# Editing a nanobody against a DUF4404 family protein

The target was a DUF4404 family protein from Bacteroidota, or possibly one domain of it. The site lay along two helical stretches and their adjoining loops, where hydrophobic side chains sat among acidic and basic ones.

Target sequence: MDALDLSRRLKVLRRTVEMLQTELRHGHMDDELVRRIDTQLEDGIATDPRSAGLRTQVDVLRESTLTPRPELLRDAIRACDKLKDAIEGVVSALR

Starting nanobody (VHH), 123 residues: QLQLVESGGGLVQAGGSLRLSCTASGFISYMGWFRQGPGKEREFVASISGSRDRTNYADSVKGRFTISRDNAKNTLYLQMNSLKSEDTAVYYCAAKFLSASRSRSDPSQYSYWGKGTRVTVSS

A model of the two together, with the target as the first chain:
Amino acid sequence: MDALDLSRRLKVLRRTVEMLQTELRHGHMDDELVRRIDTQLEDGIATDPRSAGLRTQVDVLRESTLTPRPELLRDAIRACDKLKDAIEGVVSALR
Amino acid sequence: QLQLVESGGGLVQAGGSLRLSCTASGFISYMGWFRQGPGKEREFVASISGSRDRTNYADSVKGRFTISRDNAKNTLYLQMNSLKSEDTAVYYCAAKFLSASRSRSDPSQYSYWGKGTRVTVSS
């Protein structure tokens, strides 16, 4: 996969993470958006070595989605921010 | 697409040891081992988080099996010690990224599966 294709896929992923974060701010853990993020990761992103740096932030988001408590929604919102930052870092490095 | 390949299975005498490996074709956030014995349903063995700080084991293997991973190599390991005849099974590597479910031990929550590696423990 060339760098332009990976960058495009990463931008789509970032948008989906933003959508999930928006739902979390309204108190809703949107399972469809979680599954969409999984599909996007498996479709070329997770298998590209240039995306390996996302692993830590994907794991943090996963841990935040395992416990449906109000105090953990704030942690999930923060995890979305960190993952978006990591995505932007990878996209910037591809330029 | 993401692929998982197990290796290290074989025939071993009771009391012996084996080390299973599973190589992934990319990064994966959460990984585990499952097994299916003759005439039985697939059962949970062990799981490990991407940060390696959260491990879980089935009660039947605690103290005998150790799960570990090498993130630089995208490889998951299962060290099996003090093997018993009831450990005879096909062992499967499994993986997922995110989950709306809290169940770590439910095979339906894992999206990616290897083909399995056979372990036979003889008396």
């Amino acid at each position: 996969m060339d760098a332009l294709d990976l960058s495009r896929r990463l931008k789509v992923l970032r948008r989906t993470v933003e959508m999930l974060q928006t739902e979390l701010r309204h108190g809703h853990m949107d399972d469809e958006l979680v599954r969409r993020i999984d599909t996007q990761l498996e479709d070329g992103i997770a298998t590209d070595p240039r995306s390996a740096g996302l692993r830590t932030q994907v794991d943090v988001l996963r841990e935040s989605t395992l416990t449906p408590r109000p105090e953990l929604l704030r942690d999930a919102i923060r995890a979305c921010d960190k993952l978006k930052d990591a995505i932007e870092g990878v996209v910037s490095a591809l330029r | 697409q993401l692929q998982l390949v197990e290796s290290g299975g074989g025939l071993v005498q009771a009391g012996g040891s084996l080390r299973l490996s599973c190589t992934a074709s990319g990064f994966i956030s959460y990984m585990g081992w499952f097994r299916q014995g003759p005439g039985k349903e697939r059962e949970f063995v062990a799981s490990i988080s991407g940060s390696r700080d959260r491990t879980n084991y089935a009660d039947s293997v605690k103290g005998r099996f150790t799960i570990s991973r090498d993130n630089a190599k995208n490889t998951l390991y299962l060290q099996m010690n003090s093997l018993k005849s009831e450990d005879t099974a096909v062992y499967y590597c499994a993986a997922k990224f995110l989950s709306a479910s809290r169940s770590r031990s439910d095979p339906s929550q894992y999206s990616y599966w290897g083909k399995g590696t056979r372990v036979t423990v003889s008396s």

Each effect described here rests on an assessment of a predicted interface, so structures and outcomes alike were computed, not measured. Residues are numbered sequentially along each chain, with no antibody scheme. Each mutant was made from, and compared with, the best design at that point, called the parent sequence.

## 1. K96W and L98K

Both edits fell in the binder's third complementarity-determining region, CDR3. Lys96 only grazed target Arg62, whereas Leu98 nestled against target Val34, Ile37, Asp38, Leu61 and Arg62, its backbone hydrogen-bonded to Asp38.

The mutant ranked far worse and could not be placed reliably on the target. Putting a charge into a largely hydrophobic patch was a plausible cause, but the bulky tryptophan may also have contributed.

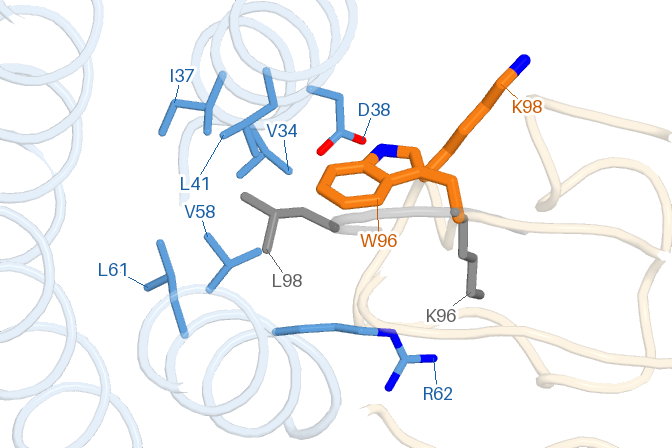
L98K and K96W laid onto the parent's pose, with old side chains gray, new ones orange and target residues, including Val34, Ile37, Leu61 and Arg62, blue. Here and below, any dashes link polar atoms that lie close in one sampled model; some don't hold up in repeat predictions, and the text doesn't count them.

## 2. F97D

Binder Phe97, also in CDR3, rested against target Leu41, Glu42, Ala46 and Val58. With aspartate there, the nanobody was expected to be a far weaker binder. No dependable pose emerged, probably because the edit removed a broad nonpolar surface and brought a negative charge toward Glu42.

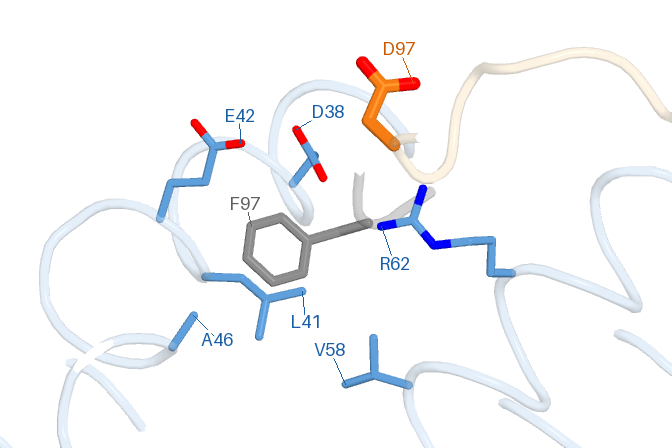
F97D with target Asp38, Leu41, Glu42, Ala46 and Val58.

## 3. F27Q

In the binder's CDR1, Phe27 lay across target Ala46, Ser51, Leu54, Arg55 and Val58, and shared a main-chain hydrogen bond with Ala46. Glutamine ranked far worse, leaving the binding mode uncertain. It has the same backbone groups to offer, so the loss pointed to the packing of the aromatic ring.

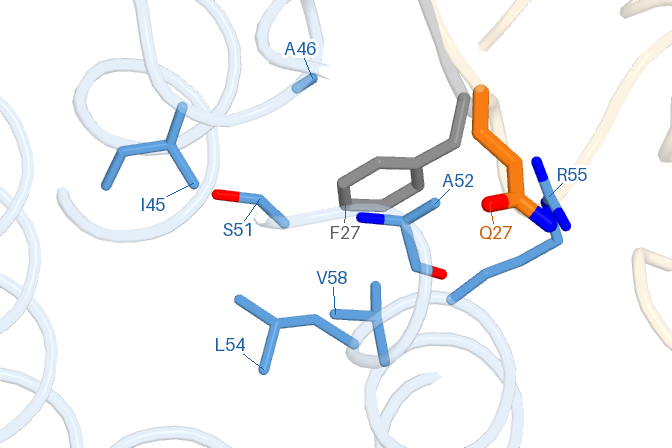
F27Q laid onto the parent's pose, near target Ala46, Ser51, Leu54, Arg55 and Val58.

## 4. G26R

The neighbouring binder residue, Gly26, made only glancing contact with target Ala46 and Thr47. This mutant was expected to be a much weaker binder, and it had no convincing pose. Arginine may have been too large to sit beside the target loop, or CDR1 may have needed a backbone shape that glycine adopts more easily.

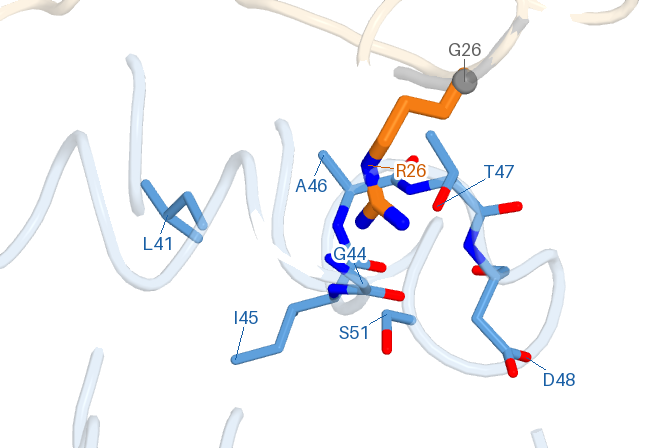
G26R laid onto the parent's pose, beside target Ala46, Thr47 and Asp48.

## 5. R52G and R54S

These edits removed two arginines from the binder's CDR2. Arg52 had no persistent contact with the target, while Arg54 formed a salt bridge with target Glu63.

The pair ranked better, and both edits entered the parent sequence. Neither new residue engaged the target steadily. Elsewhere, binder Tyr112 moved its hydrogen bond from target Glu42 to the backbone of target Asp38. The contacts did not clearly explain the gain, and neither edit could be credited alone, but the salt bridge was evidently dispensable.

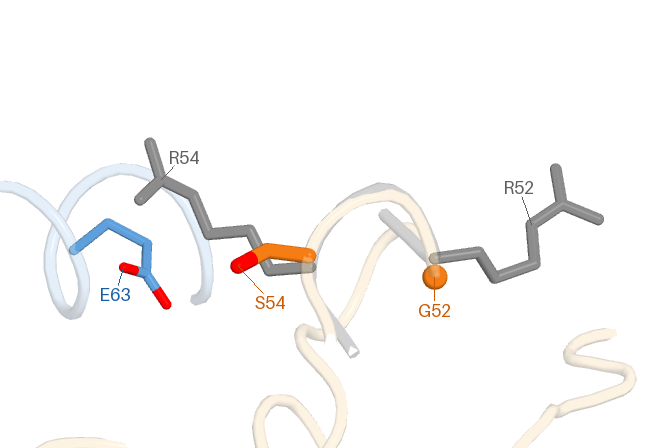
R54S and R52G with target Glu63.

## 6. R102D

Arg102 in the binder's CDR3 leaned on target Leu66 and Pro68 and hydrogen-bonded to the Leu66 backbone. Reversing its charge gave a mutant that ranked worse.

Asp102 made no lasting contact, and binder Tyr112 lost its bond to target Asp38. Aspartate probably lacked both the reach of arginine and its ability to donate a hydrogen bond to a backbone carbonyl.

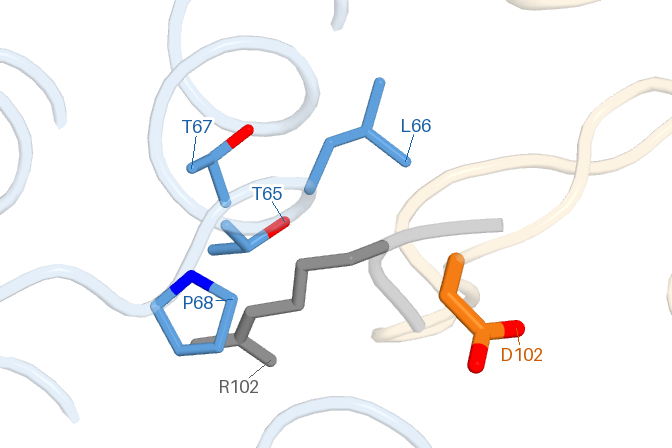
R102D with target Thr65, Leu66, Thr67 and Pro68.

## 7. L98R and S111N

Binder Leu98 sat among target Val34, Ile37, Leu61 and Arg62, with its backbone bonded to Asp38. Ser111, late in CDR3, just brushed that aspartate. Together, the edits gave what was expected to be a far weaker binder.

Arg98 only skimmed Asp38, and Asn111 had no steady partner. Binder Ser29 and Phe97 gained contact with target Arg62, and binder Asn71 bonded to target Arg55, but binder Phe27, Tyr30 and Gly50 lost their respective contacts with target Leu54, Arg62 and Asp59. Losing the leucine's hydrophobic fit may have shifted the interface, though S111N could not be excluded.

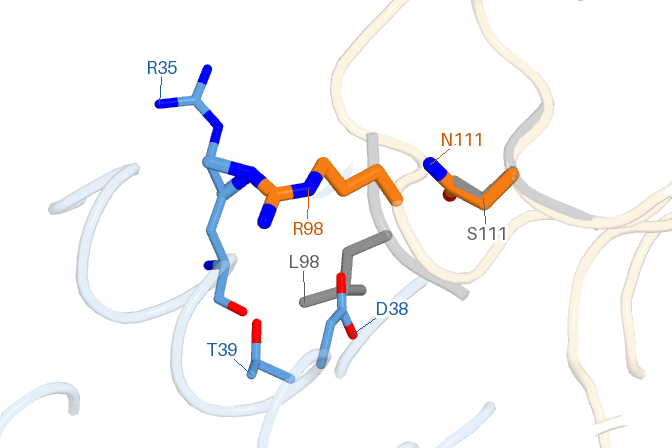
L98R and S111N with target Arg35, Asp38 and Thr39, the parent laid onto the mutant's pose.

## 8. G50L

Gly50, in the binder's CDR2, hydrogen-bonded through its backbone to target Asp59. Leucine here ranked far worse and yielded no trustworthy complex. With the main chain so near the target helix, there was probably little room for a large branched side chain.

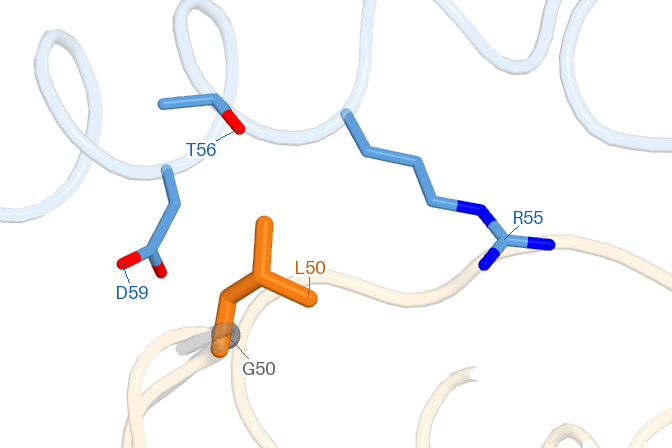
G50L with target Arg55, Thr56 and Asp59.

## 9. L98N

This edit changed only binder Leu98, which contacted target Val34, Ile37, Leu61 and Arg62 and bonded to Asp38. The mutant was expected to be a much weaker binder, and its placement was unresolved. Asparagine is close to leucine in size but polar, which suggested a need for hydrophobic character, in keeping with the earlier lysine and arginine mutants.

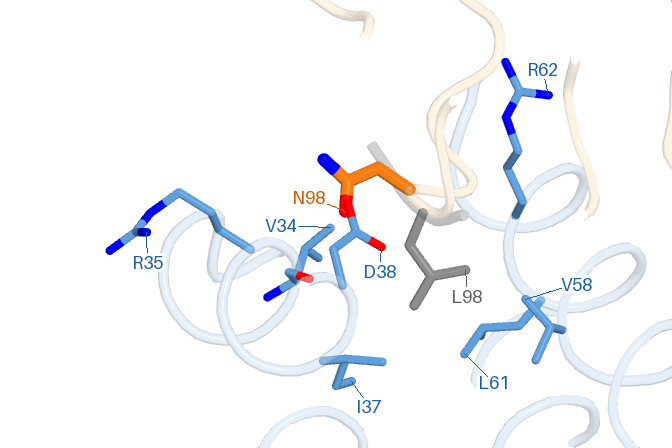
L98N laid onto the parent's pose, among target Val34, Ile37, Asp38, Leu61 and Arg62.

## 10. Y112W

At the end of CDR3, binder Tyr112 lay against target Glu42 and hydrogen-bonded to the backbone of target Asp38. Tryptophan ranked worse. It still covered Glu42 and now hydrogen-bonded to it, but the Asp38 bond was gone. The larger ring, with its differently placed donor, may have suited this spot less well.

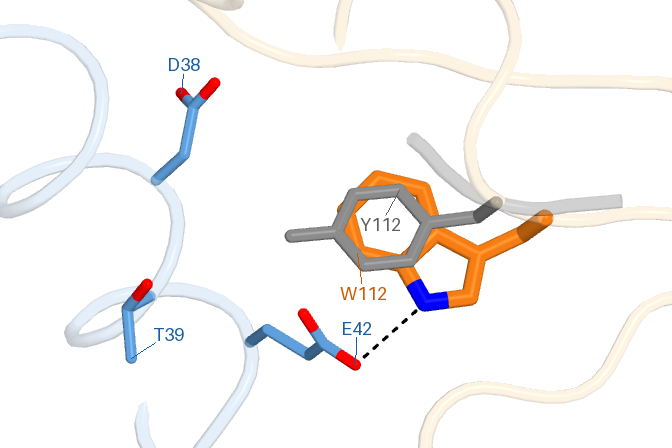
Y112W with target Asp38, Thr39 and Glu42.

## 11. G50N

Binder Gly50, whose backbone bonded to target Asp59, received a polar side chain this time. The result was expected to be a far weaker binder, with no well-defined pose. Asparagine could in principle bond to aspartate, yet it fared like leucine, implicating size or backbone geometry more than polarity.

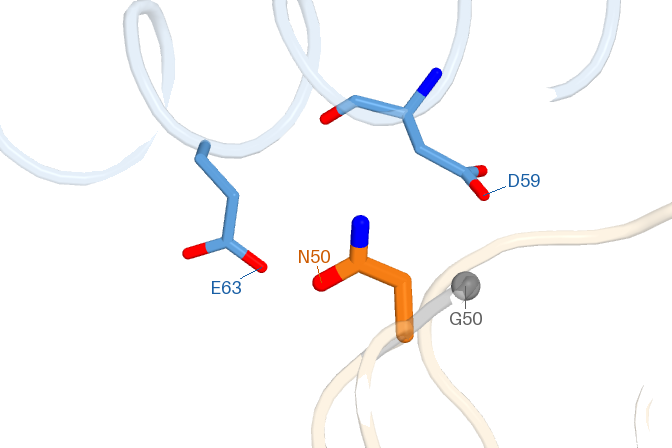
G50N with target Asp59 and Glu63.

## 12. G50A

Alanine added just a methyl group to binder Gly50, beside its backbone bond to target Asp59. This mutant ranked worse, though less severely than those with larger residues.

Ala50 touched Asp59 without the hydrogen bond. Binder Phe97 also lost contact with target Val58, and binder Tyr112 its bond to target Asp38. Even a methyl group seemed enough to nudge the nanobody out of position.

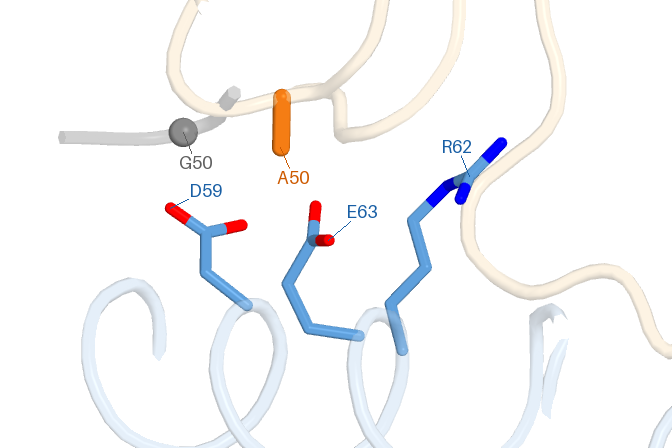
G50A with target Asp59, Arg62 and Glu63.

## 13. G50L and Y112E

In the parent sequence, binder Gly50 bonded to target Asp59, while binder Tyr112 met target Glu42 and the Asp38 backbone. Changing both ranked far worse, and no reliable arrangement was found. Glutamate might have been repelled by Glu42, but G50L alone had already caused a large loss, so little could be learned about Y112E.

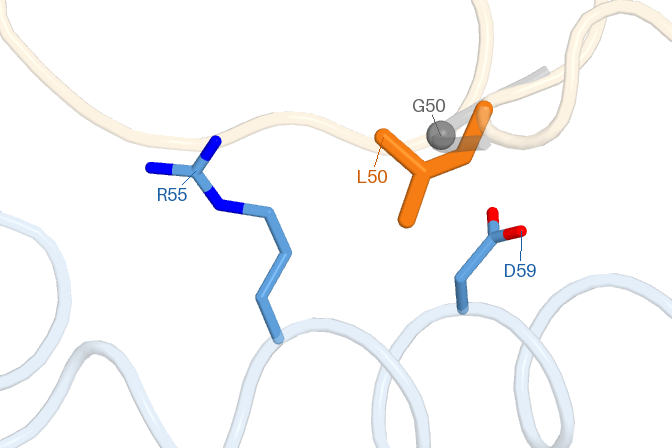
G50L with target Arg55 and Asp59.

## 14. K96G

Binder Lys96, just ahead of Phe97 and Leu98, made only marginal contact with target Arg62. Without its side chain, the nanobody was expected to be a stronger binder, and K96G was carried forward.

Gly96 had no stable target contact. The backbone of binder Ser99 gained a hydrogen bond to target Asp38, while binder Gly50 lost its bond to target Asp59. Removing a positive charge near Arg62, or letting CDR3 settle differently, may have helped. The result also suggested that Gly50 mattered more for its smallness or flexibility than for that particular bond.

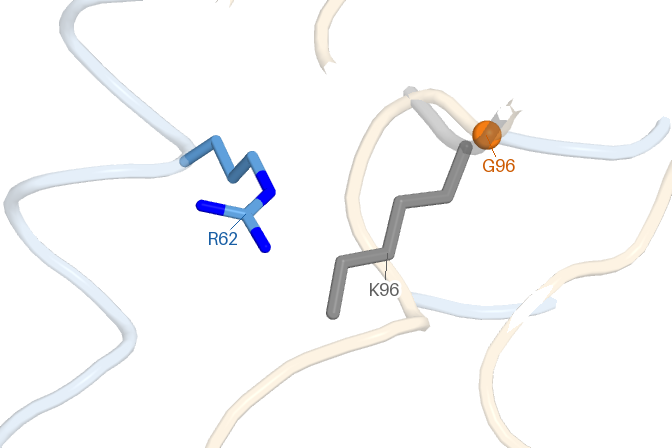
K96G with target Arg62.

## 15. F27M

Binder Phe27 now contacted target Ala46, Ser51, Ala52, Leu54, Arg55 and Val58, retaining its main-chain bond to Ala46. Methionine ranked far worse.

Met27 kept that bond, but its packing shrank to Ala46 and Arg55. Taken with the glutamine mutant, this suggested that the surface needed a broad, rigid ring, which a flexible chain could not replace even when hydrophobic.

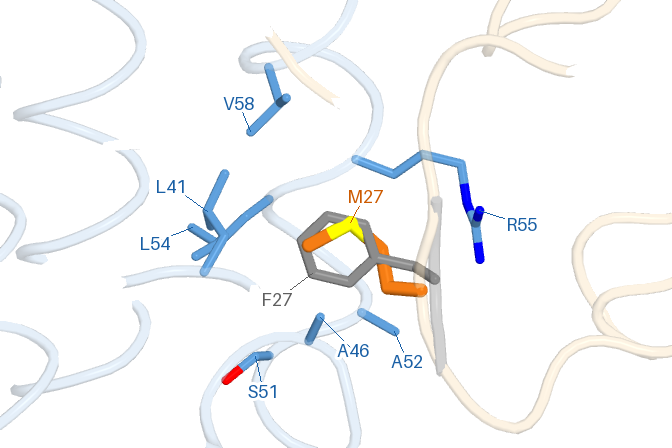
F27M with target Ala46, Ser51, Ala52, Leu54, Arg55 and Val58.

## 16. S99G

Ser99 in the binder's CDR3 hydrogen-bonded to target Asp38 through both its backbone and its side chain. The glycine mutant ranked better and became the parent sequence.

Gly99 kept only the backbone bond, so the contacts alone did not explain the improvement. Extra backbone freedom may have let the loop seat neighbouring Leu98 more comfortably.

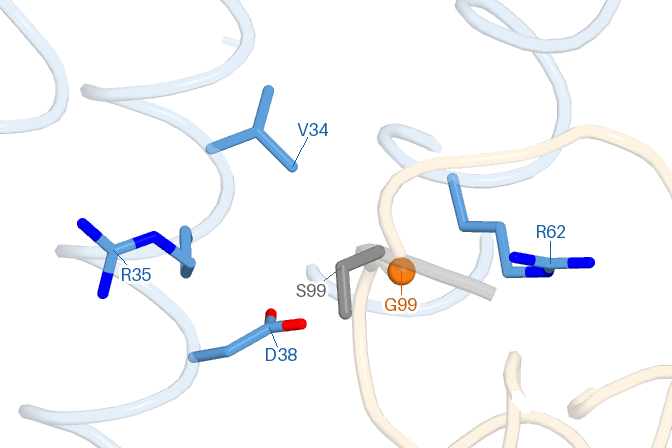
S99G with target Val34, Arg35, Asp38 and Arg62.

## The final design and what the target wants

The best design carried R52G, R54S, K96G and S99G. It ranked far better than the starting nanobody, and its interface was predicted with confidence.

Final sequence: QLQLVESGGGLVQAGGSLRLSCTASGFISYMGWFRQGPGKEREFVASISGSGDSTNYADSVKGRFTISRDNAKNTLYLQMNSLKSEDTAVYYCAAGFLGASRSRSDPSQYSYWGKGTRVTVSS

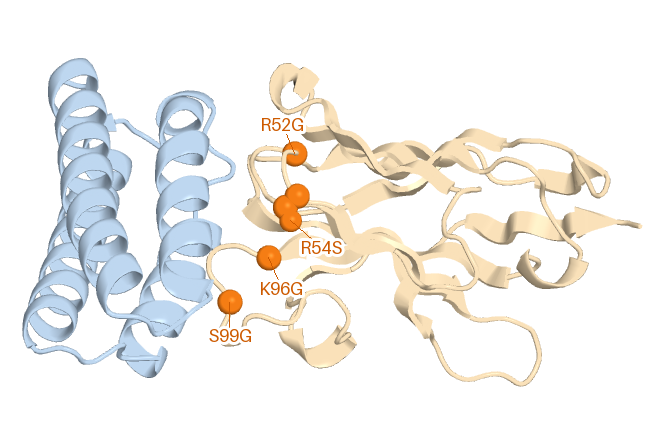
The whole final complex, with the target pale blue, the binder pale orange and side chains that differ from the start as orange spheres.

The predictions favored a binder built around three hydrophobic residues: the Phe27 ring on the target surface around Ala46, Leu54 and Val58, the Phe97 ring against target Leu41, Glu42 and Ala46, and aliphatic Leu98 among target Val34, Ile37 and Leu61. Backbone hydrogen bonds accompanied them, from binder Phe27 to target Ala46 and from binder Leu98 and Gly99 to target Asp38.

Around that core, the predictions favored glycine at binder position 50, whose backbone finally bonded to target Arg55, and glycine over the alternatives tried at 26, 96 and 99. They also preferred binder Arg102 to aspartate for reaching target Leu66, and binder Tyr112 to tryptophan beside target Glu42.

The changes to avoid, by these predictions, were polar or charged residues in the hydrophobic core, a flexible substitute for Phe27, and added bulk at binder positions 26 and 50. Every retained edit made a side chain smaller while sparing the core, even where that cost a salt bridge or a hydrogen bond.